# Mutating a Minibinder Against a DUF4183 Domain

The target was a DUF4183 domain-containing protein from Eubacteriales.

Target sequence: MVREGDNKMALKLFKLAATAPAITDTNYYYTATAAITVASGASFQLSRTKWSTGSGGTPASFPAKSNGYYNLVVNGVLQQSVFYSVNTASNIHLLNPGTSSYTIPRSAPITLGLAKIDQNSVVIP

Starting minibinder sequence: SKKEEAEDLLNEMEAHYKVLRILREEGGSIKVMKKFAKNILKIREKIERLLDELGDKGKDLRKRFKKSKHIEEVAKEVMKEPLNN

This is the structural model for those sequences.
Amino acid sequence: MVREGDNKMALKLFKLAATAPAITDTNYYYTATAAITVASGASFQLSRTKWSTGSGGTPASFPAKSNGYYNLVVNGVLQQSVFYSVNTASNIHLLNPGTSSYTIPRSAPITLGLAKIDQNSVVIP
Amino acid sequence: SKKEEAEDLLNEMEAHYKVLRILREEGGSIKVMKKFAKNILKIREKIERLLDELGDKGKDLRKRFKKSKHIEEVAKEVMKEPLNN
Repeated sequence: MVREGDNKMALKLFKLAATAPAITDTNYYYTATAAITVASGASFQLSRTKWSTGSGGTPASFPAKSNGYYNLVVNGVLQQSVFYSVNTASNIHLLNPGTSSYTIPRSAPITLGLAKIDQNSVVIP
Repeated sequence: SKKEEAEDLLNEMEAHYKVLRILREEGGSIKVMKKFAKNILKIREKIERLLDELGDKGKDLRKRFKKSKHIEEVAKEVMKEPLNN
């Protein structure tokens, strides 16, 4: 017998509903086939058709970040958001607001990550 | 397609403008600001040509282009500034 009137002795049995965050990571990959130099004040287009998904196909688009964030990693280095822009329909532009050029070496891996945070209700037994 | 190209250029122009605005607010190099401003003006010329070719098919994009006129005005203002500040 569940004794709900006895606070010291009874466990109240109920289904607990709580919001649990779900993190979805989607990654896109680009390999520089030649060195890329972005001069001071210049931009460089990383065309969508040269990106691949984790399954190896070409992405149909880059998803909007909505409730998430992009991470652009170039040759292992996380890029500040002012150094790139994502055009969800077509491409990613590298932008150089600095006073000196930078170079991405040939074969350097370039990864765009999209982390989305969704809230889902779960029943905790 | 020409509609997709025009939309891409509009997005690129806006990205350049975001950088230009940040540089102006933080006191960045006038030389770098002029490069972004020059690119904005070049991009706007390309957009206008594409929208002219599209006619009514580009009607929504032309509205967006017109609403962004202030970006062109800021770019022109930046191009007029002396390099030695």

Every structure and every effect on binding described here was a computational prediction, not a measurement.

## 1. F36R

The F36R mutant was predicted to bind far worse than the starting design and was set aside. Phe36, on the binder's second helix, had rested against target Gly41, Leu95, Asn96 and Pro97. With arginine there, no reliable binding pose emerged. A flexible, charged side chain was probably a poor substitute for an aromatic ring on this uncharged patch.

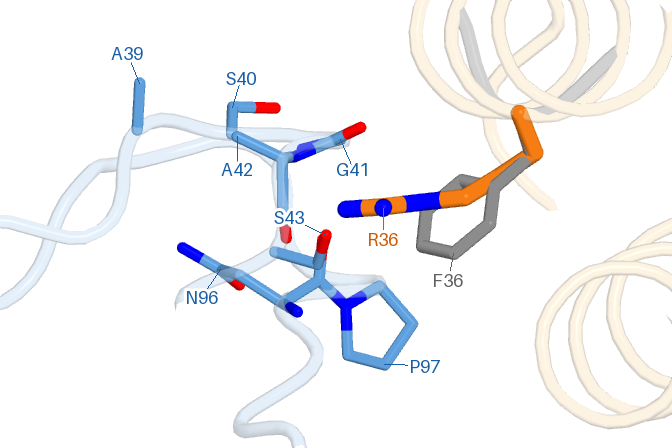
F36R laid onto the earlier design's pose, with the old side chain in gray, the new one in orange, and target residues including Gly41, Asn96 and Pro97 in blue. Only one of the repeated predictions is pictured each time, with dashes for its possible hydrogen bonds; the discussion ignores those that don't recur across predictions.

## 2. D8E/A15G/K35S

In mutant D8E/A15G/K35S, predicted binding was diminished, so the starting design stood. On the binder's first helix, Asp8 had hydrogen-bonded to target Asn87 and Ser90, and Ala15 had grazed target Ser85 and Leu95. On the second, Lys35 had bonded to the backbone of target Ser40 and lain against Gly41. The mutant could not be placed with confidence, and no single mutation could be blamed.

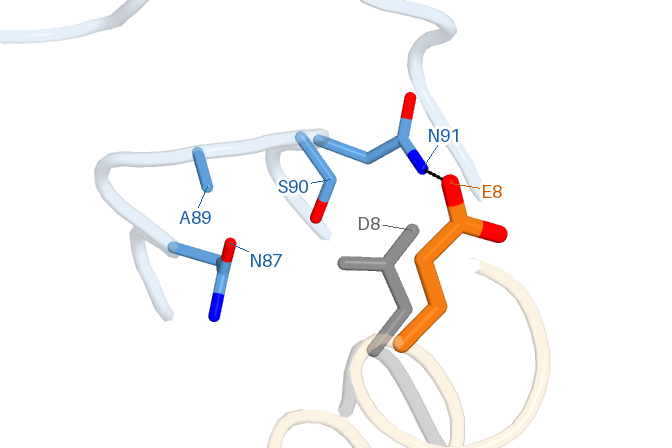
D8E beside target Asn87, Ala89, Ser90 and Asn91.

## 3. E12L

Relative to the starting design, E12L was predicted to bind far better, and it became the best design so far. Both the old glutamate and the new leucine, on the binder's first helix, lay against target His93. Since the partner was unchanged, the gain may have come from removing a carboxylate, which is costly to shield from water at an interface.

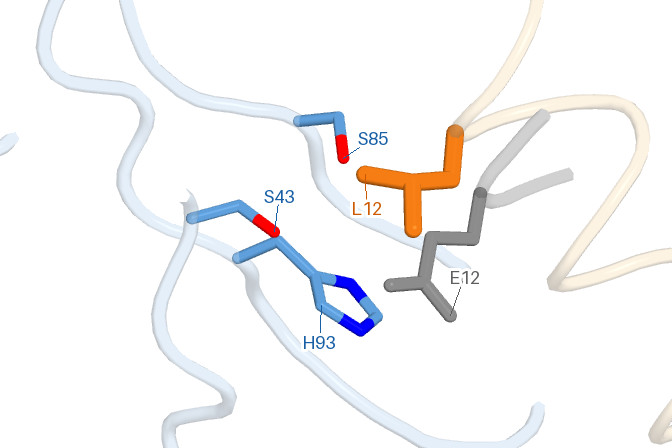
E12L beside target Ser43, Ser85 and His93.

## 4. E73D

Introducing E73D left computed binding about steady, and the mutation was not kept. Neither glutamate nor the shorter aspartate at this site on the binder's third helix made lasting contact with the target, and the charge stayed the same.

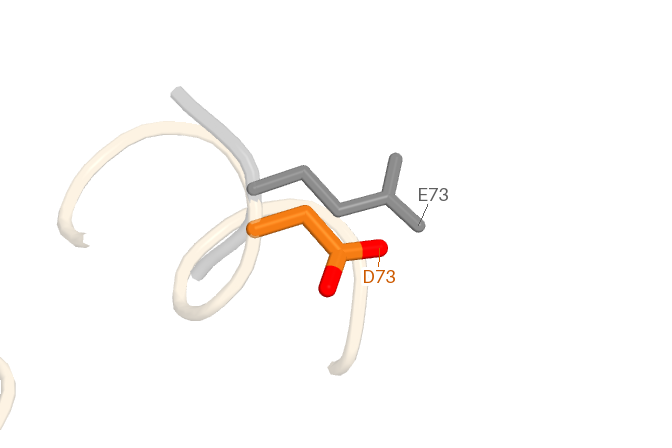
E73D, with no target residue near enough to be drawn.

## 5. N11G

The N11G mutant was expected to bind better and was carried forward. Asn11, on the binder's first helix, had hydrogen-bonded to target Asn87 in the starting design but by now only brushed it. Glycine made glancing contact with target Ser85 and Asn87, while binder Asp8 gained a hydrogen bond to target Asn91. Glycine usually destabilizes a helix, but removing the side chain perhaps let this one settle more closely on the target's strands.

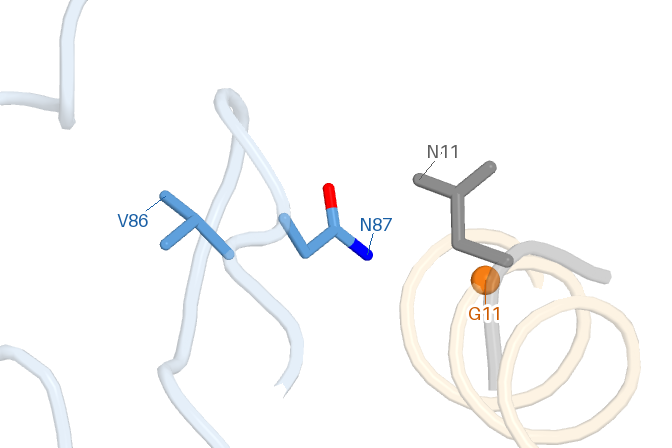
N11G beside target Val86 and Asn87.

## 6. D8E

Mutant D8E showed reduced binding in the prediction and was discarded. Binder Asp8 had hydrogen-bonded to target Asn87, Ser90, Asn91 and His93. Glutamate lost the bond to Asn87, and its packing shifted from Ser90 and Asn91 to Asn91 and His93. With charge conserved, the extra methylene group probably put the carboxylate in a less favorable spot.

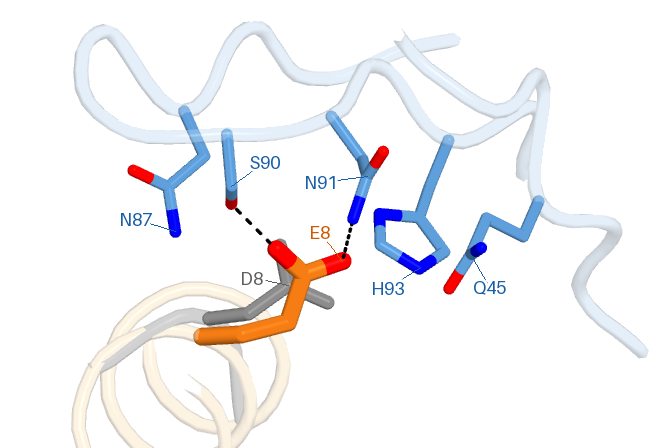
D8E among target Gln45, Asn87, Ser90, Asn91 and His93.

## 7. E73D

Compared with the best design so far, which now included Gly11, E73D was predicted to bind about the same and was again left out. As before, neither acidic side chain at binder position 73 engaged the target consistently.

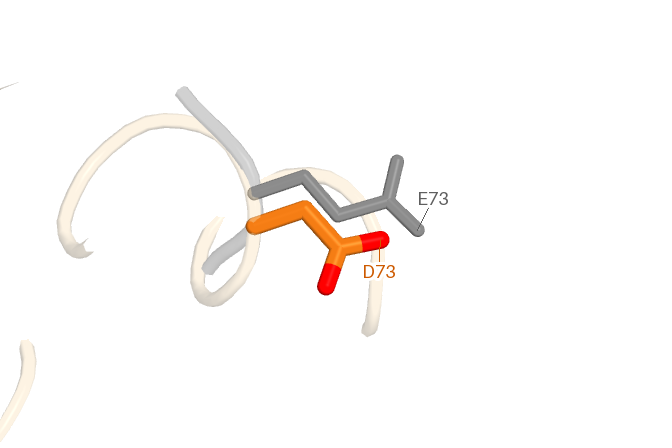
E73D, too far from the target for any of its residues to appear.

## 8. A6V/S29D/L61H

Introducing A6V/S29D/L61H gave tighter predicted binding, and all three mutations were retained. Binder positions 6 and 61, on the first and third helices, had no persistent target contact before or after. In a binder loop, Ser29 had only skimmed target Thr99, whereas Asp29 packed against it. Elsewhere, binder Glu7 gained a hydrogen bond to target Asn87. S29D was the most direct change at the interface, but it was never tested alone and could not be given the credit.

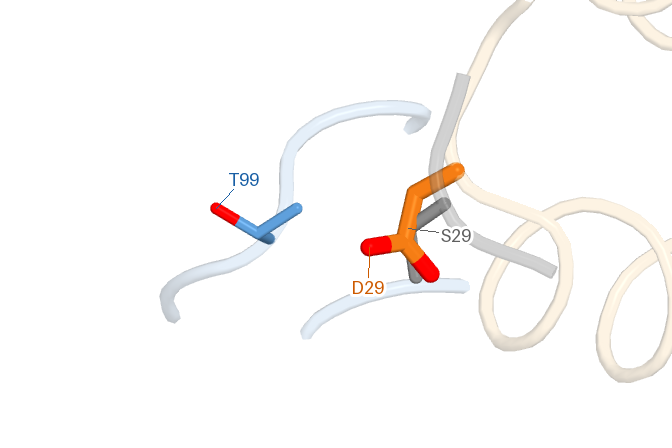
S29D beside target Thr99.

## 9. V6L

The V6L mutant was modelled as binding about equally well, and valine stayed. The larger leucine likewise found no regular partner on the target, suggesting that extra bulk at binder position 6 mattered little.

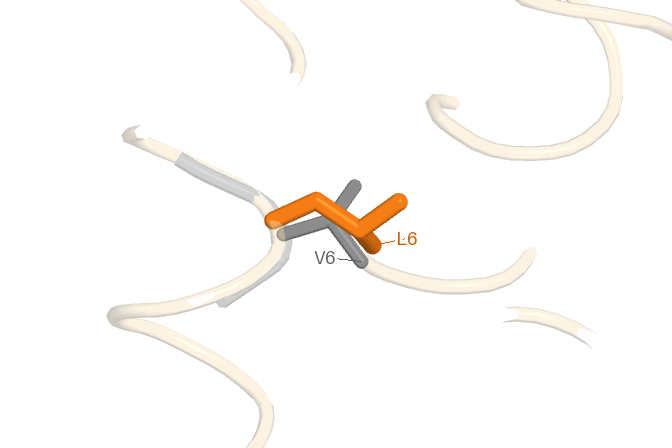
V6L, with no target residue close enough to show.

## 10. D8Q

In mutant D8Q, predicted binding was sharply diminished, and aspartate was kept. In the best design so far, binder Asp8 hydrogen-bonded to target Gln45, Ser90, Asn91 and His93. Glutamine held on to Ser90 and Asn91 and bonded through its backbone to target Asn87, but lost Gln45 and His93. Binder Glu7 also lost a hydrogen bond to target Asn87 and its packing against Ala89, while binder His16 no longer packed against target Leu95. A longer, neutral amide apparently could not sustain the surrounding polar network.

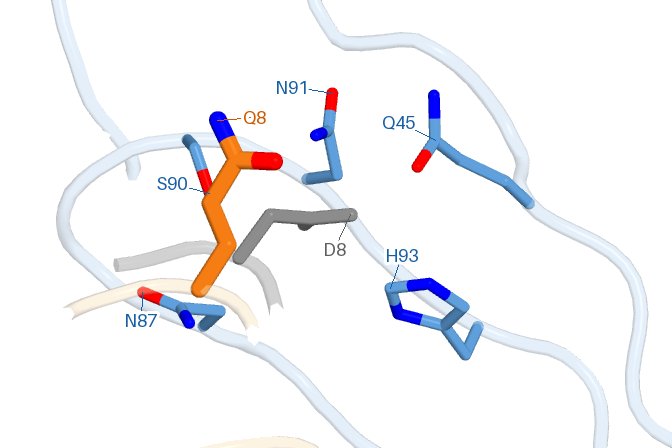
D8Q among target Gln45, Asn87, Ser90, Asn91 and His93.

## 11. N39M

Relative to the best design so far, N39M was expected to bind much the same and was not adopted. Asn39, on the binder's second helix, had hydrogen-bonded to the backbone of target Gly41, a residue that methionine merely grazed. Binder Lys35 lost its bond to the backbone of target Ser40, and binder His16 its packing against target Leu95. These contacts seemed dispensable, perhaps because water can readily replace exposed hydrogen bonds.

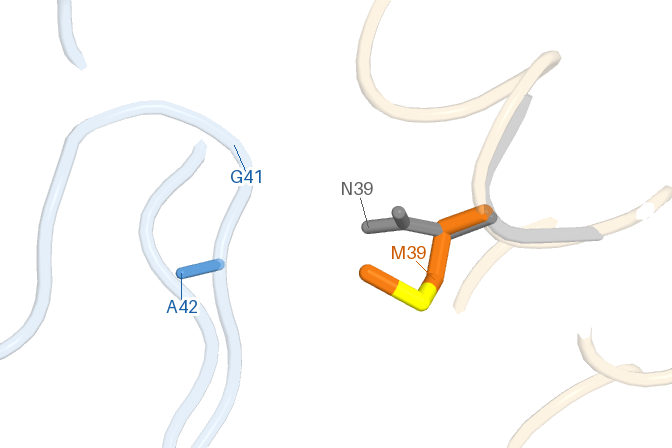
N39M beside target Gly41 and Ala42.

## 12. L12H

When L12H was introduced, computed binding held roughly steady, and leucine remained. Histidine still lay against target His93 and added a hydrogen bond to target Ser43, although the packing of binder His16 against target Leu95 was lost. Position 12 thus tolerated a polar ring, supporting the inference that losing glutamate had mattered more than gaining a hydrocarbon side chain.

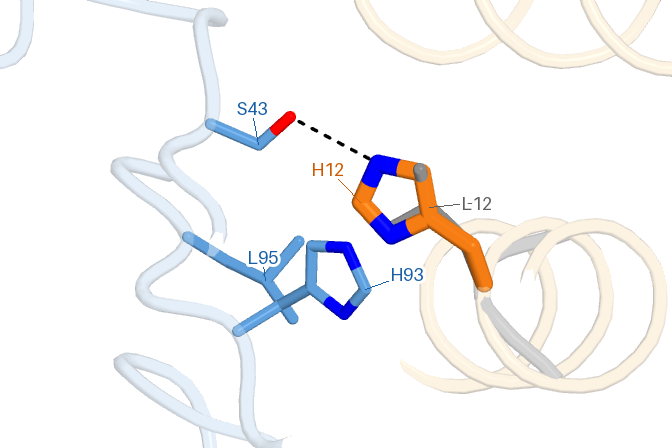
L12H beside target Ser43, His93 and Leu95.

## 13. L12I/A15S/I22M

The L12I/A15S/I22M mutant was predicted to bind far worse and was dropped. Along the binder's first helix, Ile12 kept the contact with target His93, Ser15 formed a hydrogen bond to target Ser85, and Met22 packed against target Val82, which Ile22 had scarcely reached. However, binder Glu7 and Asp8 lost hydrogen bonds to target Asn87 and Gln45, respectively, and binder His16 stopped packing against target Leu95. The new contacts may have come at the cost of shifting the helix, though the mutations' separate effects were unresolved.

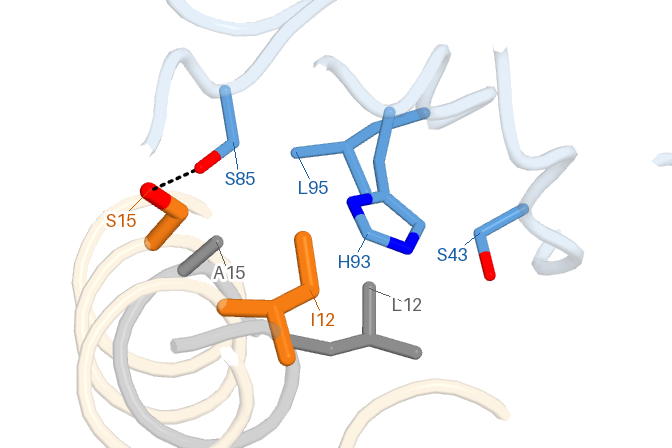
L12I and A15S beside target Ser43, Ser85, His93 and Leu95.

## 14. A15V

Mutant A15V showed a large fall in predicted binding and was not retained. Binder Ala15 had touched target Ser85 and Leu95 only lightly, whereas valine pressed against both. Binder Glu7 lost a hydrogen bond to target Asn87 and its packing against Ala89, and binder Asp8 lost its bond to target Gln45. The branched side chain probably acted as a wedge, disturbing the polar contacts about two helical turns away.

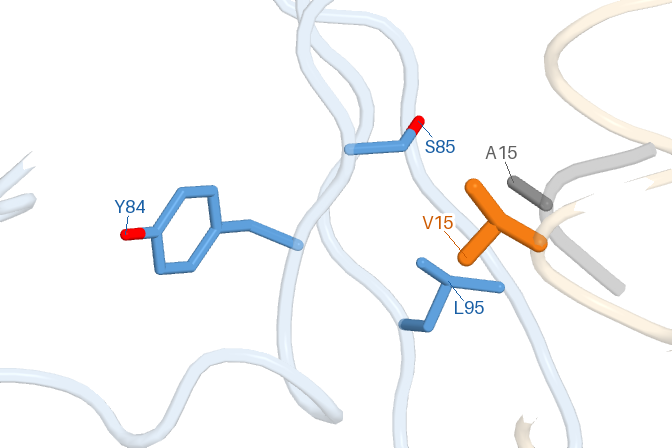
A15V beside target Tyr84, Ser85 and Leu95.

## 15. D8L

Against the best design so far, D8L was computed to bind far worse and was rejected. Leucine resembles aspartate in shape, but its side chain cannot form hydrogen bonds. The bonds to target Gln45, Ser90, Asn91 and His93 vanished, leaving faint contact with Ser90 and Asn91. Binder Glu7 also lost its hold on target Asn87 and Ala89, suggesting that Asp8 helped to position its neighbor.

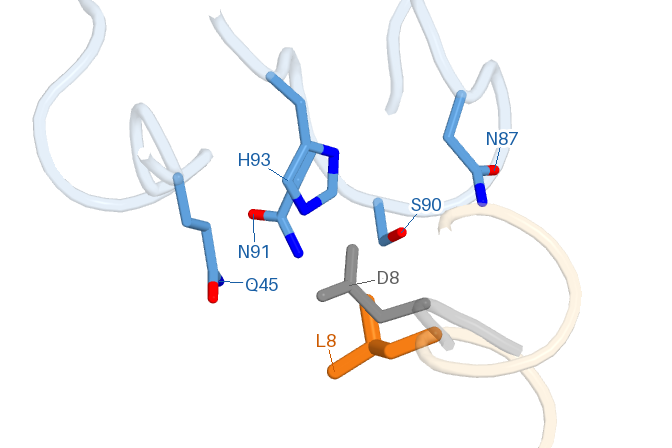
D8L among target Gln45, Asn87, Ser90, Asn91 and His93.

## 16. E7S/G11A/V32F

Introducing E7S/G11A/V32F gave much looser predicted binding, and none of the mutations was kept. Binder Glu7 had bonded to target Asn87 and rested on Ala89, binder Gly11 had brushed that same asparagine, and Val32, on the binder's second helix, had lain against target Pro97 and Thr99. The mutant yielded no dependable pose, so its contacts could not explain the result. Shorter reach at position 7 and crowding at 11 or 32 were all possible causes.

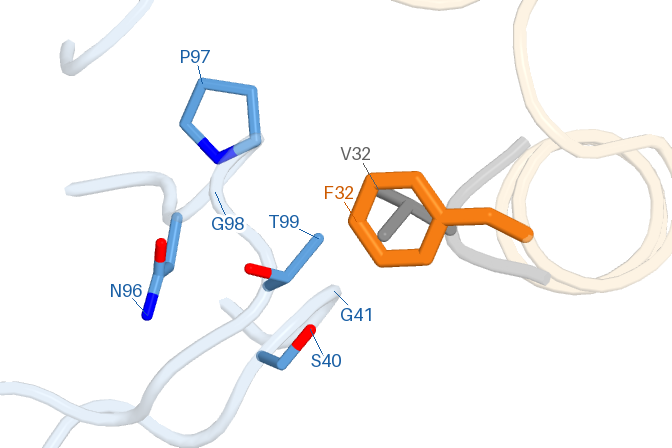
V32F near target Ser40, Gly41, Asn96, Pro97, Gly98 and Thr99.

## The final design and what the predictions favored

The best design overall carried A6V/N11G/E12L/S29D/L61H. It was predicted to bind far better than the starting design, with a confidently modelled interface.

Final sequence: SKKEEVEDLLGLMEAHYKVLRILREEGGDIKVMKKFAKNILKIREKIERLLDELGDKGKDHRKRFKKSKHIEEVAKEVMKEPLNN

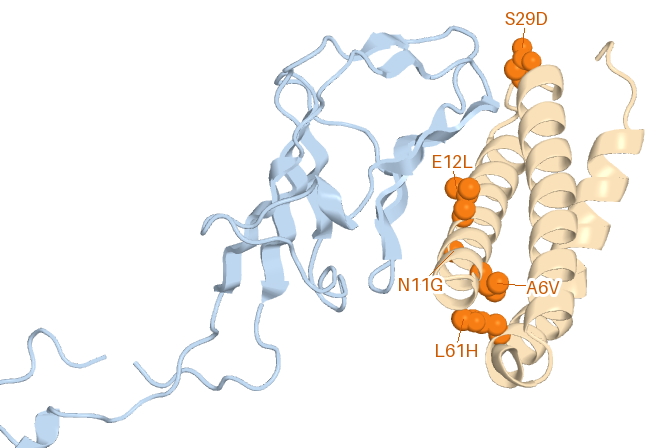
The whole final complex, with the target in pale blue, the binder in pale orange, and the side chains that differ from the start as orange spheres.

The predictions favored a binder that paired a polar anchor with a nonpolar patch. The anchor was the short carboxylate of binder Asp8, hydrogen-bonded to target Gln45, Ser90, Asn91 and His93, with binder Glu7 holding target Asn87 alongside. Longer or uncharged replacements for Asp8 all fared worse. The patch centered on target Pro97, surrounded by binder Val19, Leu23, Val32 and Phe36. Of these, only Phe36 was mutated alone, and its aromatic ring was strongly preferred to arginine.

Between these sites, the predictions favored leucine or histidine over glutamate at binder position 12, facing target His93, and small residues near target Ser85 and Asn87: glycine at 11 and alanine at 15. Binder Asp29 against target Thr99 was a plausible but unproven help, while the hydrogen bond of binder Asn39 appeared optional and conservative changes at positions 6 and 73 made little difference. The changes to avoid for predicted binding were replacing Asp8, putting arginine at 36 or glutamate at 12, and adding bulk at 15, where closer local packing came with a loss of hydrogen bonds at the anchor.